# Reading a nanobody interface with a HicB-like antitoxin

The target, a HicB-like antitoxin protein from Levilactobacillus, or possibly one domain of it: MTNTNIVTYPAVFTATEDDGYFVTFPDIDRATTSGQSLGESLVNATTVLGRALKNHRDDLPVATTLTELTHQHPTEFIQFVAVDLDHAPEQSLPEDTGEIRVAG

The starting binder, a nanobody: QVQLVESGGGMVQPGGSLRLSCAASGFTFSLFEMSWVRRAPGKGPEWVSTIQAIYGIPNYADSVKGRFTISRDNAKNTLYLQMNSLKPEDTALYYCAARGFTEARLHWGQGTQVTVSS

The two are predicted to dock like this:
């Protein structure tokens, strides 16, 4: 209907030592990131998801079900992340490169 | 054709409650993972909550945990969102969304407005 370019994908949040998270998207290998807090990690996850899908609007992967994810990641924290492929945030991060290469 | 119609929005003071409903038709409701997504003015979409197909186990965004409860009534083809302890930052257009097992794209309703202000 009115939101045809909004997509959601599950993200797996793995805690780090300093209350931060590594974030991966099981369905989107190129969308990985991290943050020093849950809030920062969610912002970063939204940005990398939008970028990973920007030129793939006709080739979107099917999202893994929540049931399967909880089986695969019983100790990790799972949330869905939404992004509008037409209006993805362009500069929600200070630097857009280098800082997420470790997560990839 | 999939149709999703949200209702139950309105204006409420901080600390108040609202219950949103989403009436679904055109598909086998019990087989679809159902979600609420909200969109504040001038902001991108924010996922709020998802409830599993079949077993109905819910999952919530951290910002709403403990305040919001998602539920589904498969006999009535209706999805619900009980919103308690509402805050001004919950002000948004709330959309119902449905995902089939083999689909990458979601099916969306038109949304219902929730406004939390003094």
């Amino acid at each position: 209907m009115t939101n045809t370019n909004i997509v959601t994908y599950p993200a797996v949040f793995t805690a780090t030592e300093d209350d931060g998270y590594f974030v991966t998207f099981p369905d989107i290998d190129r969308a990985t990131t991290s943050g020093q807090s849950l809030g920062e990690s969610l912002v970063n996850a939204t940005t990398v998801l939008g970028r990973a899908l920007k030129n793939h609007r006709d080739d979107l992967p099917v999202a893994t079900t929540l049931t399967e994810l909880t089986h695969q990641h019983p100790t990790e924290f799972i949330q869905f992340v939404a992004v509008d492929l037409d209006h993805a945030p362009e500069q929600s991060l200070p630097e857009d490169t280098g800082e997420i290469r470790v997560a990839g | 054709q999939v149709q999703l119609v949200e209702s139950g929005g309105g204006m409420v003071q901080p600390g108040g409650s609202l219950r949103l409903s989403c009436a679904a038709s055109g598909f086998t409701f019990s087989l679809f993972e159902m979600s609420w997504v909200r969109r504040a003015p001038g902001k991108g979409p924010e996922w709020v909550s998802t409830i599993q197909a079949i077993y109905g186990i819910p999952n919530y965004a951290d910002s709403v945990k403990g305040r919001f409860t998602i539920s589904r009534d498969n006999a009535k083809n209706t999805l619900y969102l009980q919103m308690n302890s509402l805050k001004p930052e919950d002000t948004a257009l709330y959309y119902c969304a449905a995902r089939g097992f083999t689909e990458a794209r979601l099916h969306w309703g038109q949304g219902t407005q929730v406004t939390v202000s003094s």

The site spans the target's strands around Thr8 and Phe80, a loop carrying Leu60, and a helix carrying Leu66. The nanobody meets it with its framework and its three variable loops, CDR1 to CDR3. Numbering is sequential along each chain.

All structures and effects of edits here are computed predictions, not measurements. Each variant edits the parent sequence, meaning the best binder so far, and is compared with it.

## 1. Positions 99 and 104

Histidine in place of Arg99, with tyrosine in place of Ala104, is predicted to be strongly unfavorable for binding. In the parent's CDR3, Arg99 hydrogen-bonds to target Thr8 and Ala104 rests against target Leu60. Histidine may lack the reach, or tyrosine the room, but no reliable pose emerges to check.

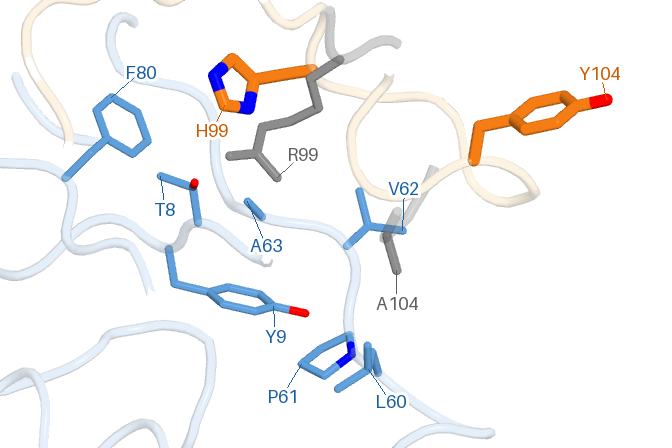
His99 and Tyr104 near target Thr8 and Leu60, with old side chains gray, new ones orange and target residues blue. Dashes in these pictures mark polar contacts in a single prediction; the text follows the consensus of the predictions, so the two can differ.

## 2. Positions 57 and 59

Introduced into the parent sequence, valine in place of Ile57 and leucine in place of Asn59 produce a large predicted gain in binding. In CDR2, Asn59's hydrogen bond to the target's Ile78 backbone gives way to leucine packing against target Leu66, Ile78 and Phe80, while binder Thr50 leaves Phe80. Residue 57 only grazes target Leu66 either way, so covering this hydrophobic patch is the likelier explanation. Both edits carry forward.

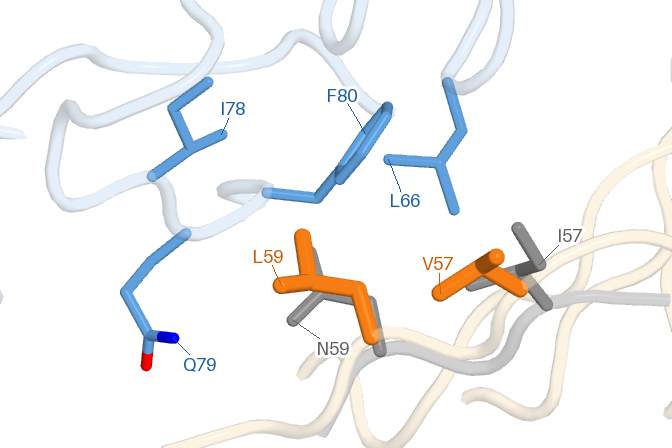
Leu59 and Val57 beside target Leu66, Ile78 and Phe80.

## 3. Positions 59 and 106

With histidine in place of Leu59 and valine in place of Leu106, the target is expected to be bound far worse. The binder's placement is uncertain. Polar histidine may suit the hydrophobic patch poorly, and valine may fall short of target Thr8, which CDR3's Leu106 touches.

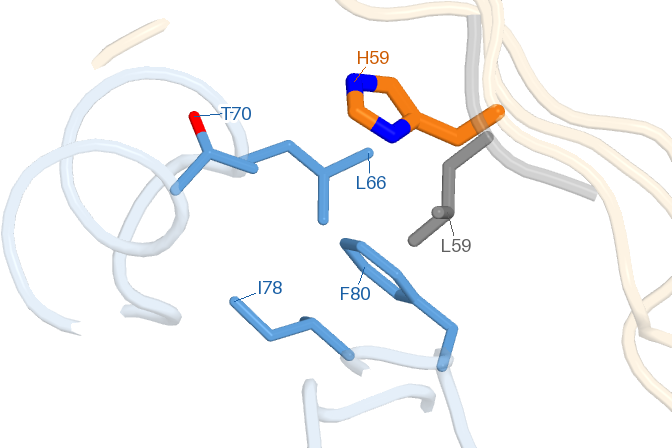
His59 near target Leu66, Ile78 and Phe80.

## 4. Positions 104 and 105

Isoleucine in place of Ala104, with leucine in place of Arg105, is modelled as highly unfavorable, leaving no dependable pose. Both original CDR3 residues lean on target Leu60, and Arg105 hydrogen-bonds to target Asn5 and the Arg57 backbone. Leucine's side chain cannot make those bonds.

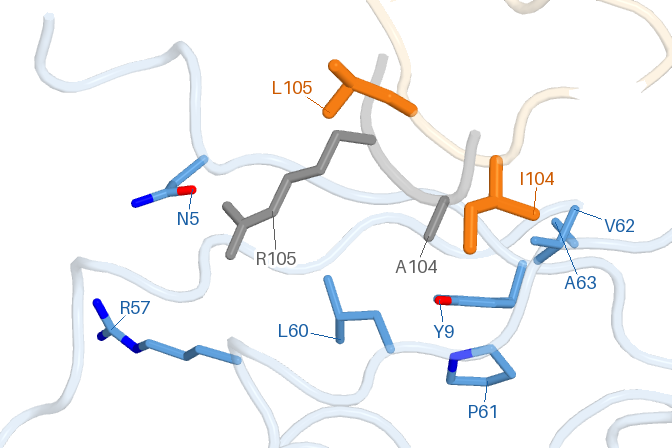
Ile104 and Leu105 overlaid on the parent's pose, near target Asn5, Arg57 and Leu60.

## 5. Positions 33 and 55

Asparagine in place of Glu33 and leucine in place of Tyr55 produce a large computed loss in binding, with no clear pose. CDR1's Glu33 lies against target Thr65 and Leu66 and hydrogen-bonds to the latter's backbone, which shorter asparagine may not reach. CDR2's Tyr55 has no consistent target contact to lose.

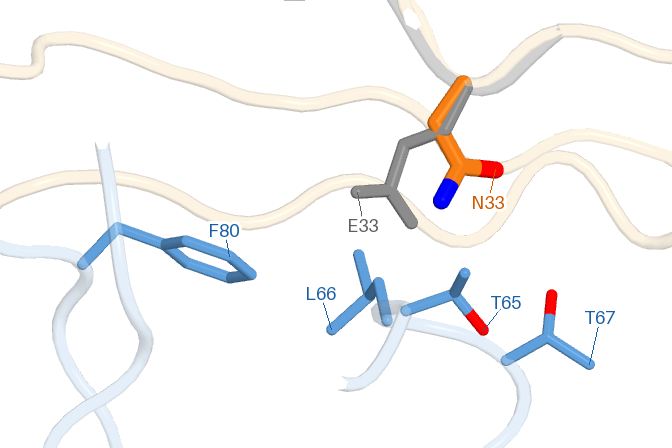
Asn33 overlaid on the parent's pose, near target Thr65 and Leu66.

## 6. Positions 59 and 105

With methionine in place of both Leu59 and Arg105, predicted binding is far worse than the parent's, and the complex is poorly defined. Methionine keeps position 59 hydrophobic but changes its shape. At 105 it offers length without arginine's charged, hydrogen-bonding tip.

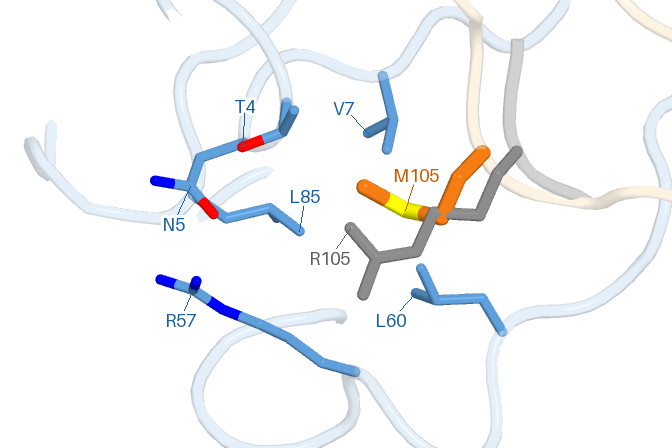
Met105 near target Asn5, Arg57 and Leu60.

## 7. Positions 33 and 105

Glutamine in place of Glu33, with tryptophan in place of Arg105, is predicted to be very unfavorable. Glutamine keeps glutamate's length without its charge, while tryptophan puts a rigid ring where flexible arginine reaches the target's backbone. With no trustworthy pose, either could be responsible.

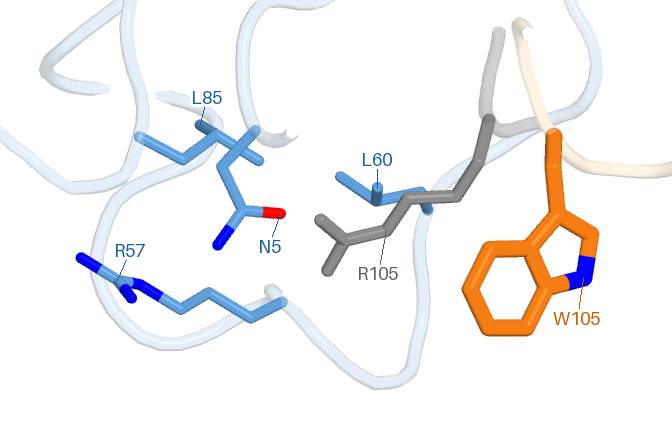
Trp105 overlaid on the parent's pose, near target Asn5, Arg57 and Leu60.

## 8. Positions 99 and 104

In the parent sequence, isoleucine in place of Arg99 and valine in place of Ala104 produce a steep predicted loss and an uncertain pose. Isoleucine cannot reproduce arginine's hydrogen bonds to the side chain and backbone of target Thr8, and branched valine may crowd target Leu60.

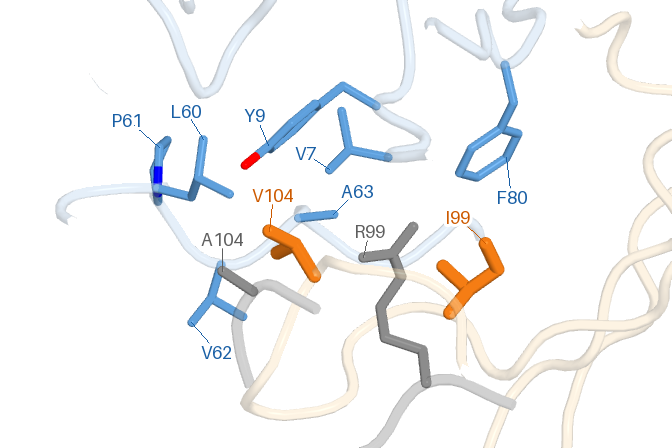
Ile99 and Val104 near target Tyr9, Leu60 and Ala63.

## 9. Positions 59 and 104

With valine in place of Leu59 and leucine in place of Ala104, the target is expected to be bound much less well. No convincing pose forms. Both positions stay hydrophobic, suggesting a problem of fit: too little side chain at 59, too much at 104, or both.

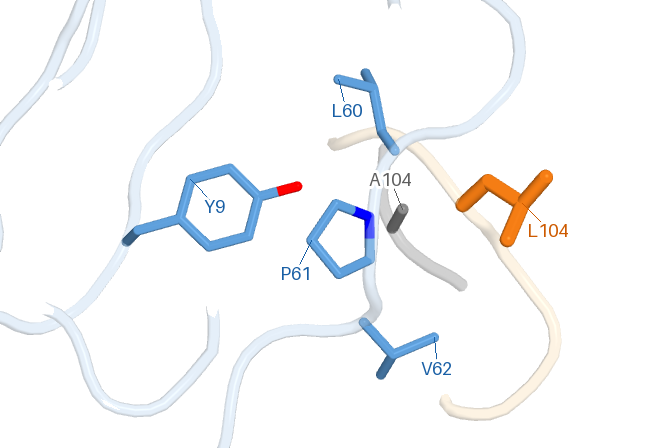
Leu104 beside target Leu60, Pro61 and Val62.

## 10. Positions 53 and 104

Asparagine in place of Ala53, with histidine in place of Ala104, is computed to be strongly unfavorable. CDR2's residue 53 loses its faint touch on target Thr67. His104 trades packing on target Leu60 for a hydrogen bond to its backbone and contact with target Val62.

Elsewhere, binder Thr50 regains target Phe80, but binder Glu33 stops packing against target Leu66, and binder Tyr60 loses its backbone bond to target Gln79. Accommodating histidine may shift the wider interface.

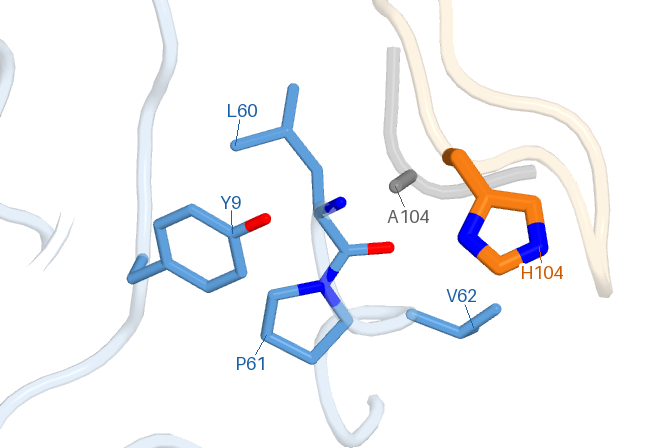
His104 beside target Leu60 and Val62.

## 11. Positions 50 and 104

Serine in place of Thr50 and phenylalanine in place of Ala104 produce a large modelled loss in binding, without a settled pose. CDR2's Thr50 touches target Leu66, and serine offers one methyl group less. Phenylalanine may be too bulky beside target Leu60.

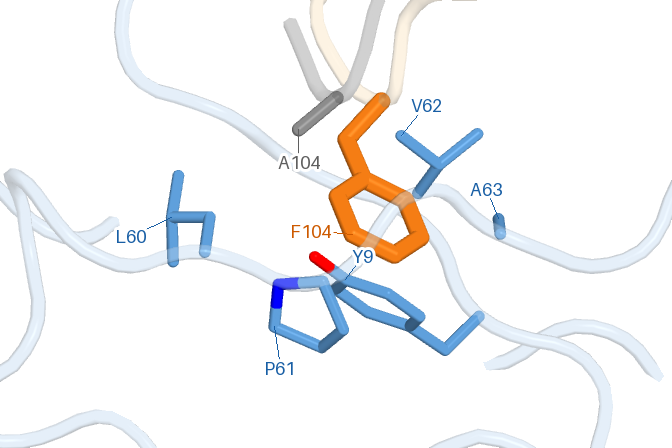
Phe104 overlaid on the parent's pose, near target Tyr9 and Leu60.

## 12. Positions 33 and 58

With asparagine in place of Glu33 and alanine in place of Pro58, predicted binding is far worse and the placement unreliable. Glu33's bond to the target's Leu66 backbone is again at risk. Pro58 only brushes that leucine, though its ring may help shape CDR2.

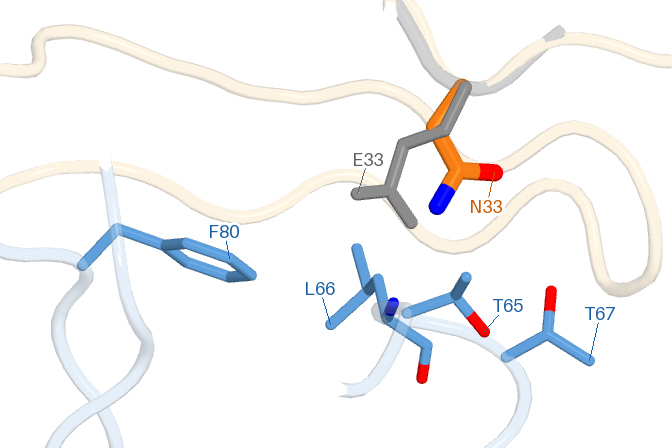
Asn33 overlaid on the parent's pose, near target Leu66 and Thr67.

## 13. Positions 52 and 102

Threonine in place of Gln52, with glutamate in place of Thr102, is predicted to be favorable for binding. In CDR2, Thr52 keeps glutamine's packing against target Leu66 and Thr67 but drops its hydrogen bond to target Thr70. CDR3's residue 102 just skims target Val62 before and after. These contacts do not explain the gain. Both edits carry forward.

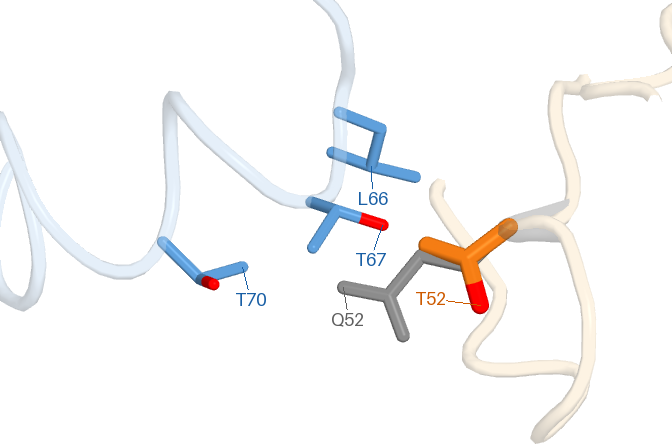
Thr52 beside target Leu66, Thr67 and Thr70.

## 14. Positions 50 and 105

Introduced into the parent sequence, valine in place of Thr50 and tryptophan in place of Arg105 produce a large predicted loss, with no credible pose. Valine roughly preserves threonine's shape beside target Leu66, so suspicion falls more on losing arginine's bonds to target Asn5 and Arg57.

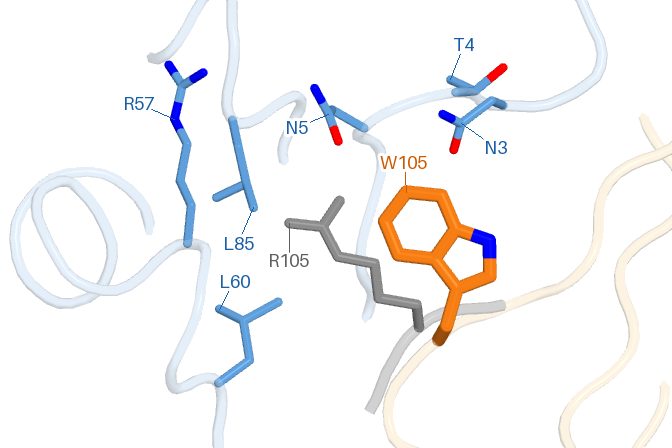
Trp105 overlaid on the parent's pose, near target Asn5, Arg57 and Leu60.

## 15. Positions 58 and 59

With leucine in place of Pro58 and tyrosine in place of Leu59, the target is expected to be bound worse. Residue 58 loses its light contact. Tyr59 still touches target Leu66 and hydrogen-bonds to its backbone and to target Thr70, but gives up target Ile78 and Phe80.

Binder Glu33 and Thr50 pick up target Phe80, and binder Leu106 gains target Val7. However, Glu33 loses target Thr65 and its bond to target Leu66, which binder Thr52 also leaves. The new contacts apparently do not repay the old.

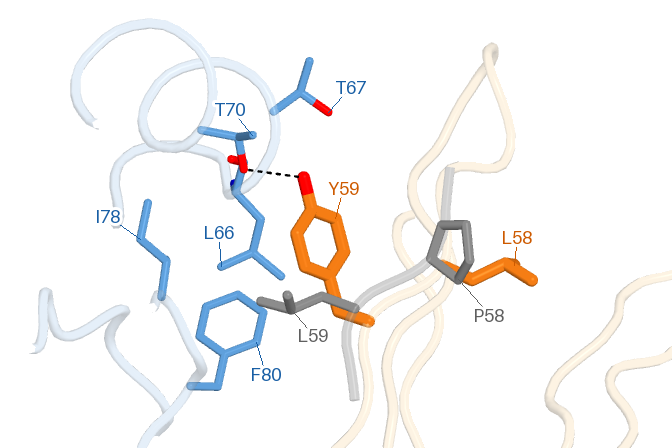
Tyr59 and Leu58 near target Leu66, Thr70 and Phe80.

## 16. Positions 99 and 106

Glutamine in place of Arg99, with phenylalanine in place of Leu106, is modelled as highly unfavorable, leaving the pose unresolved. Both parent residues meet target Thr8. Shorter glutamine may miss arginine's hydrogen bonds, and phenylalanine may not fit leucine's space.

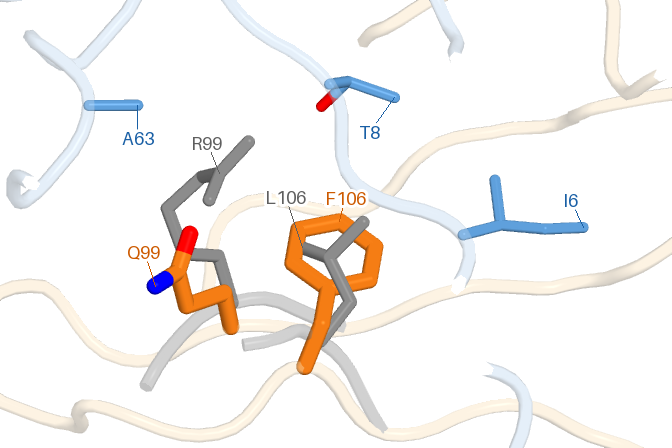
Gln99 and Phe106 overlaid on the parent's pose, near target Ile6 and Thr8.

## 17. Positions 59 and 102

Arginine in place of Leu59 and valine in place of Glu102 produce a sharp computed loss in binding and no firm placement. Burying a charge against target Leu66, Ile78 and Phe80 is plausibly costly, though removing the lightly contacting Glu102 could also matter.

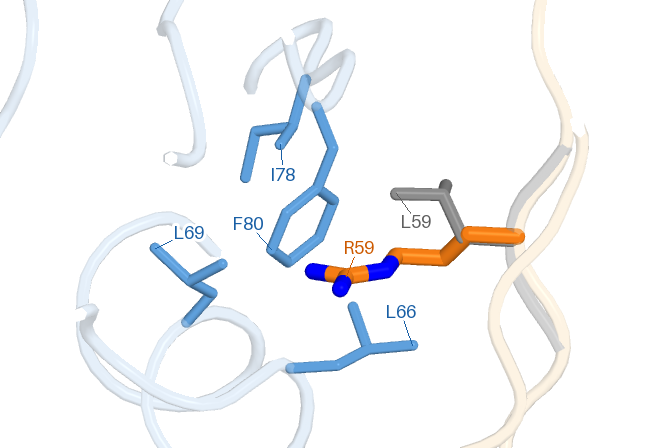
Arg59 overlaid on the parent's pose, near target Leu66, Ile78 and Phe80.

## 18. Positions 33 and 59

With asparagine in place of both Glu33 and Leu59, the target is predicted to be bound far worse, with no reliable pose. Both edits probably loosen the hold around target Leu66, by shortening a hydrogen-bonding side chain and returning a polar one to the hydrophobic patch.

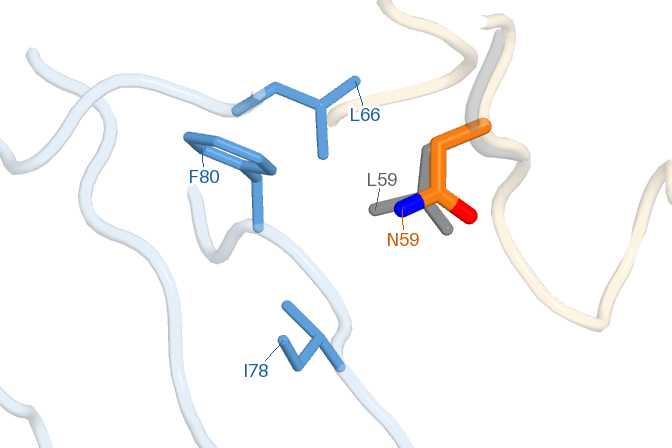
Asn59 overlaid on the parent's pose, near target Leu66, Ile78 and Phe80.

## What this target wants

The best design, with far better predicted binding than the start, is variant 13: QVQLVESGGGMVQPGGSLRLSCAASGFTFSLFEMSWVRRAPGKGPEWVSTITAIYGVPLYADSVKGRFTISRDNAKNTLYLQMNSLKPEDTALYYCAARGFEEARLHWGQGTQVTVSS

It carries Thr52, Val57, Leu59 and Glu102, and its interface is modelled with confidence.

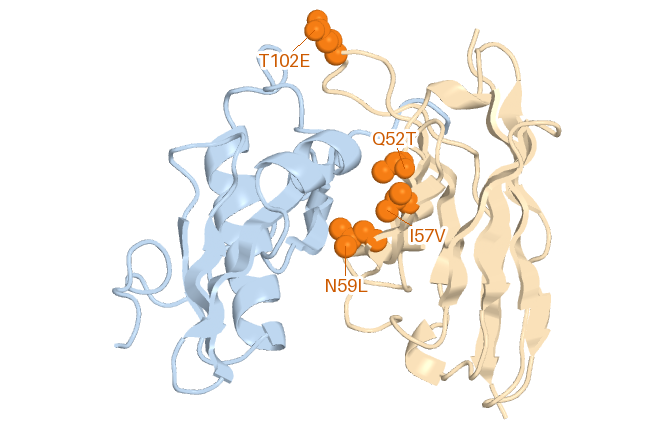
The final complex, with the target pale blue, the binder pale orange and side chains that differ from the start as orange spheres.

Because the edits come in pairs, single-position preferences are inferences. The predictions favor leucine at binder position 59, covering target Leu66, Ile78 and Phe80. Around it, they favor compact threonines at 50 and 52, and a glutamate at 33 that reaches the target's Leu66 backbone.

In CDR3, they favor long hydrogen-bond donors: Arg99 for target Thr8, and Arg105 for target Asn5 and Arg57. Small Ala104 suits target Leu60, and aliphatic Leu106 suits target Thr8.

The unedited framework also carries the modelled interface. Its Arg39 forms a salt bridge with target Asp84, its Tyr60 and Asp62 make backbone bonds to target Gln79, and its Pro45, Trp47 and Trp108 pack along the target's strands.

The predictions disfavor variants that enlarge Ala104, replace Glu33, Arg99 or Arg105, or exchange Leu59 for something polar or differently shaped, even where new hydrogen bonds appear.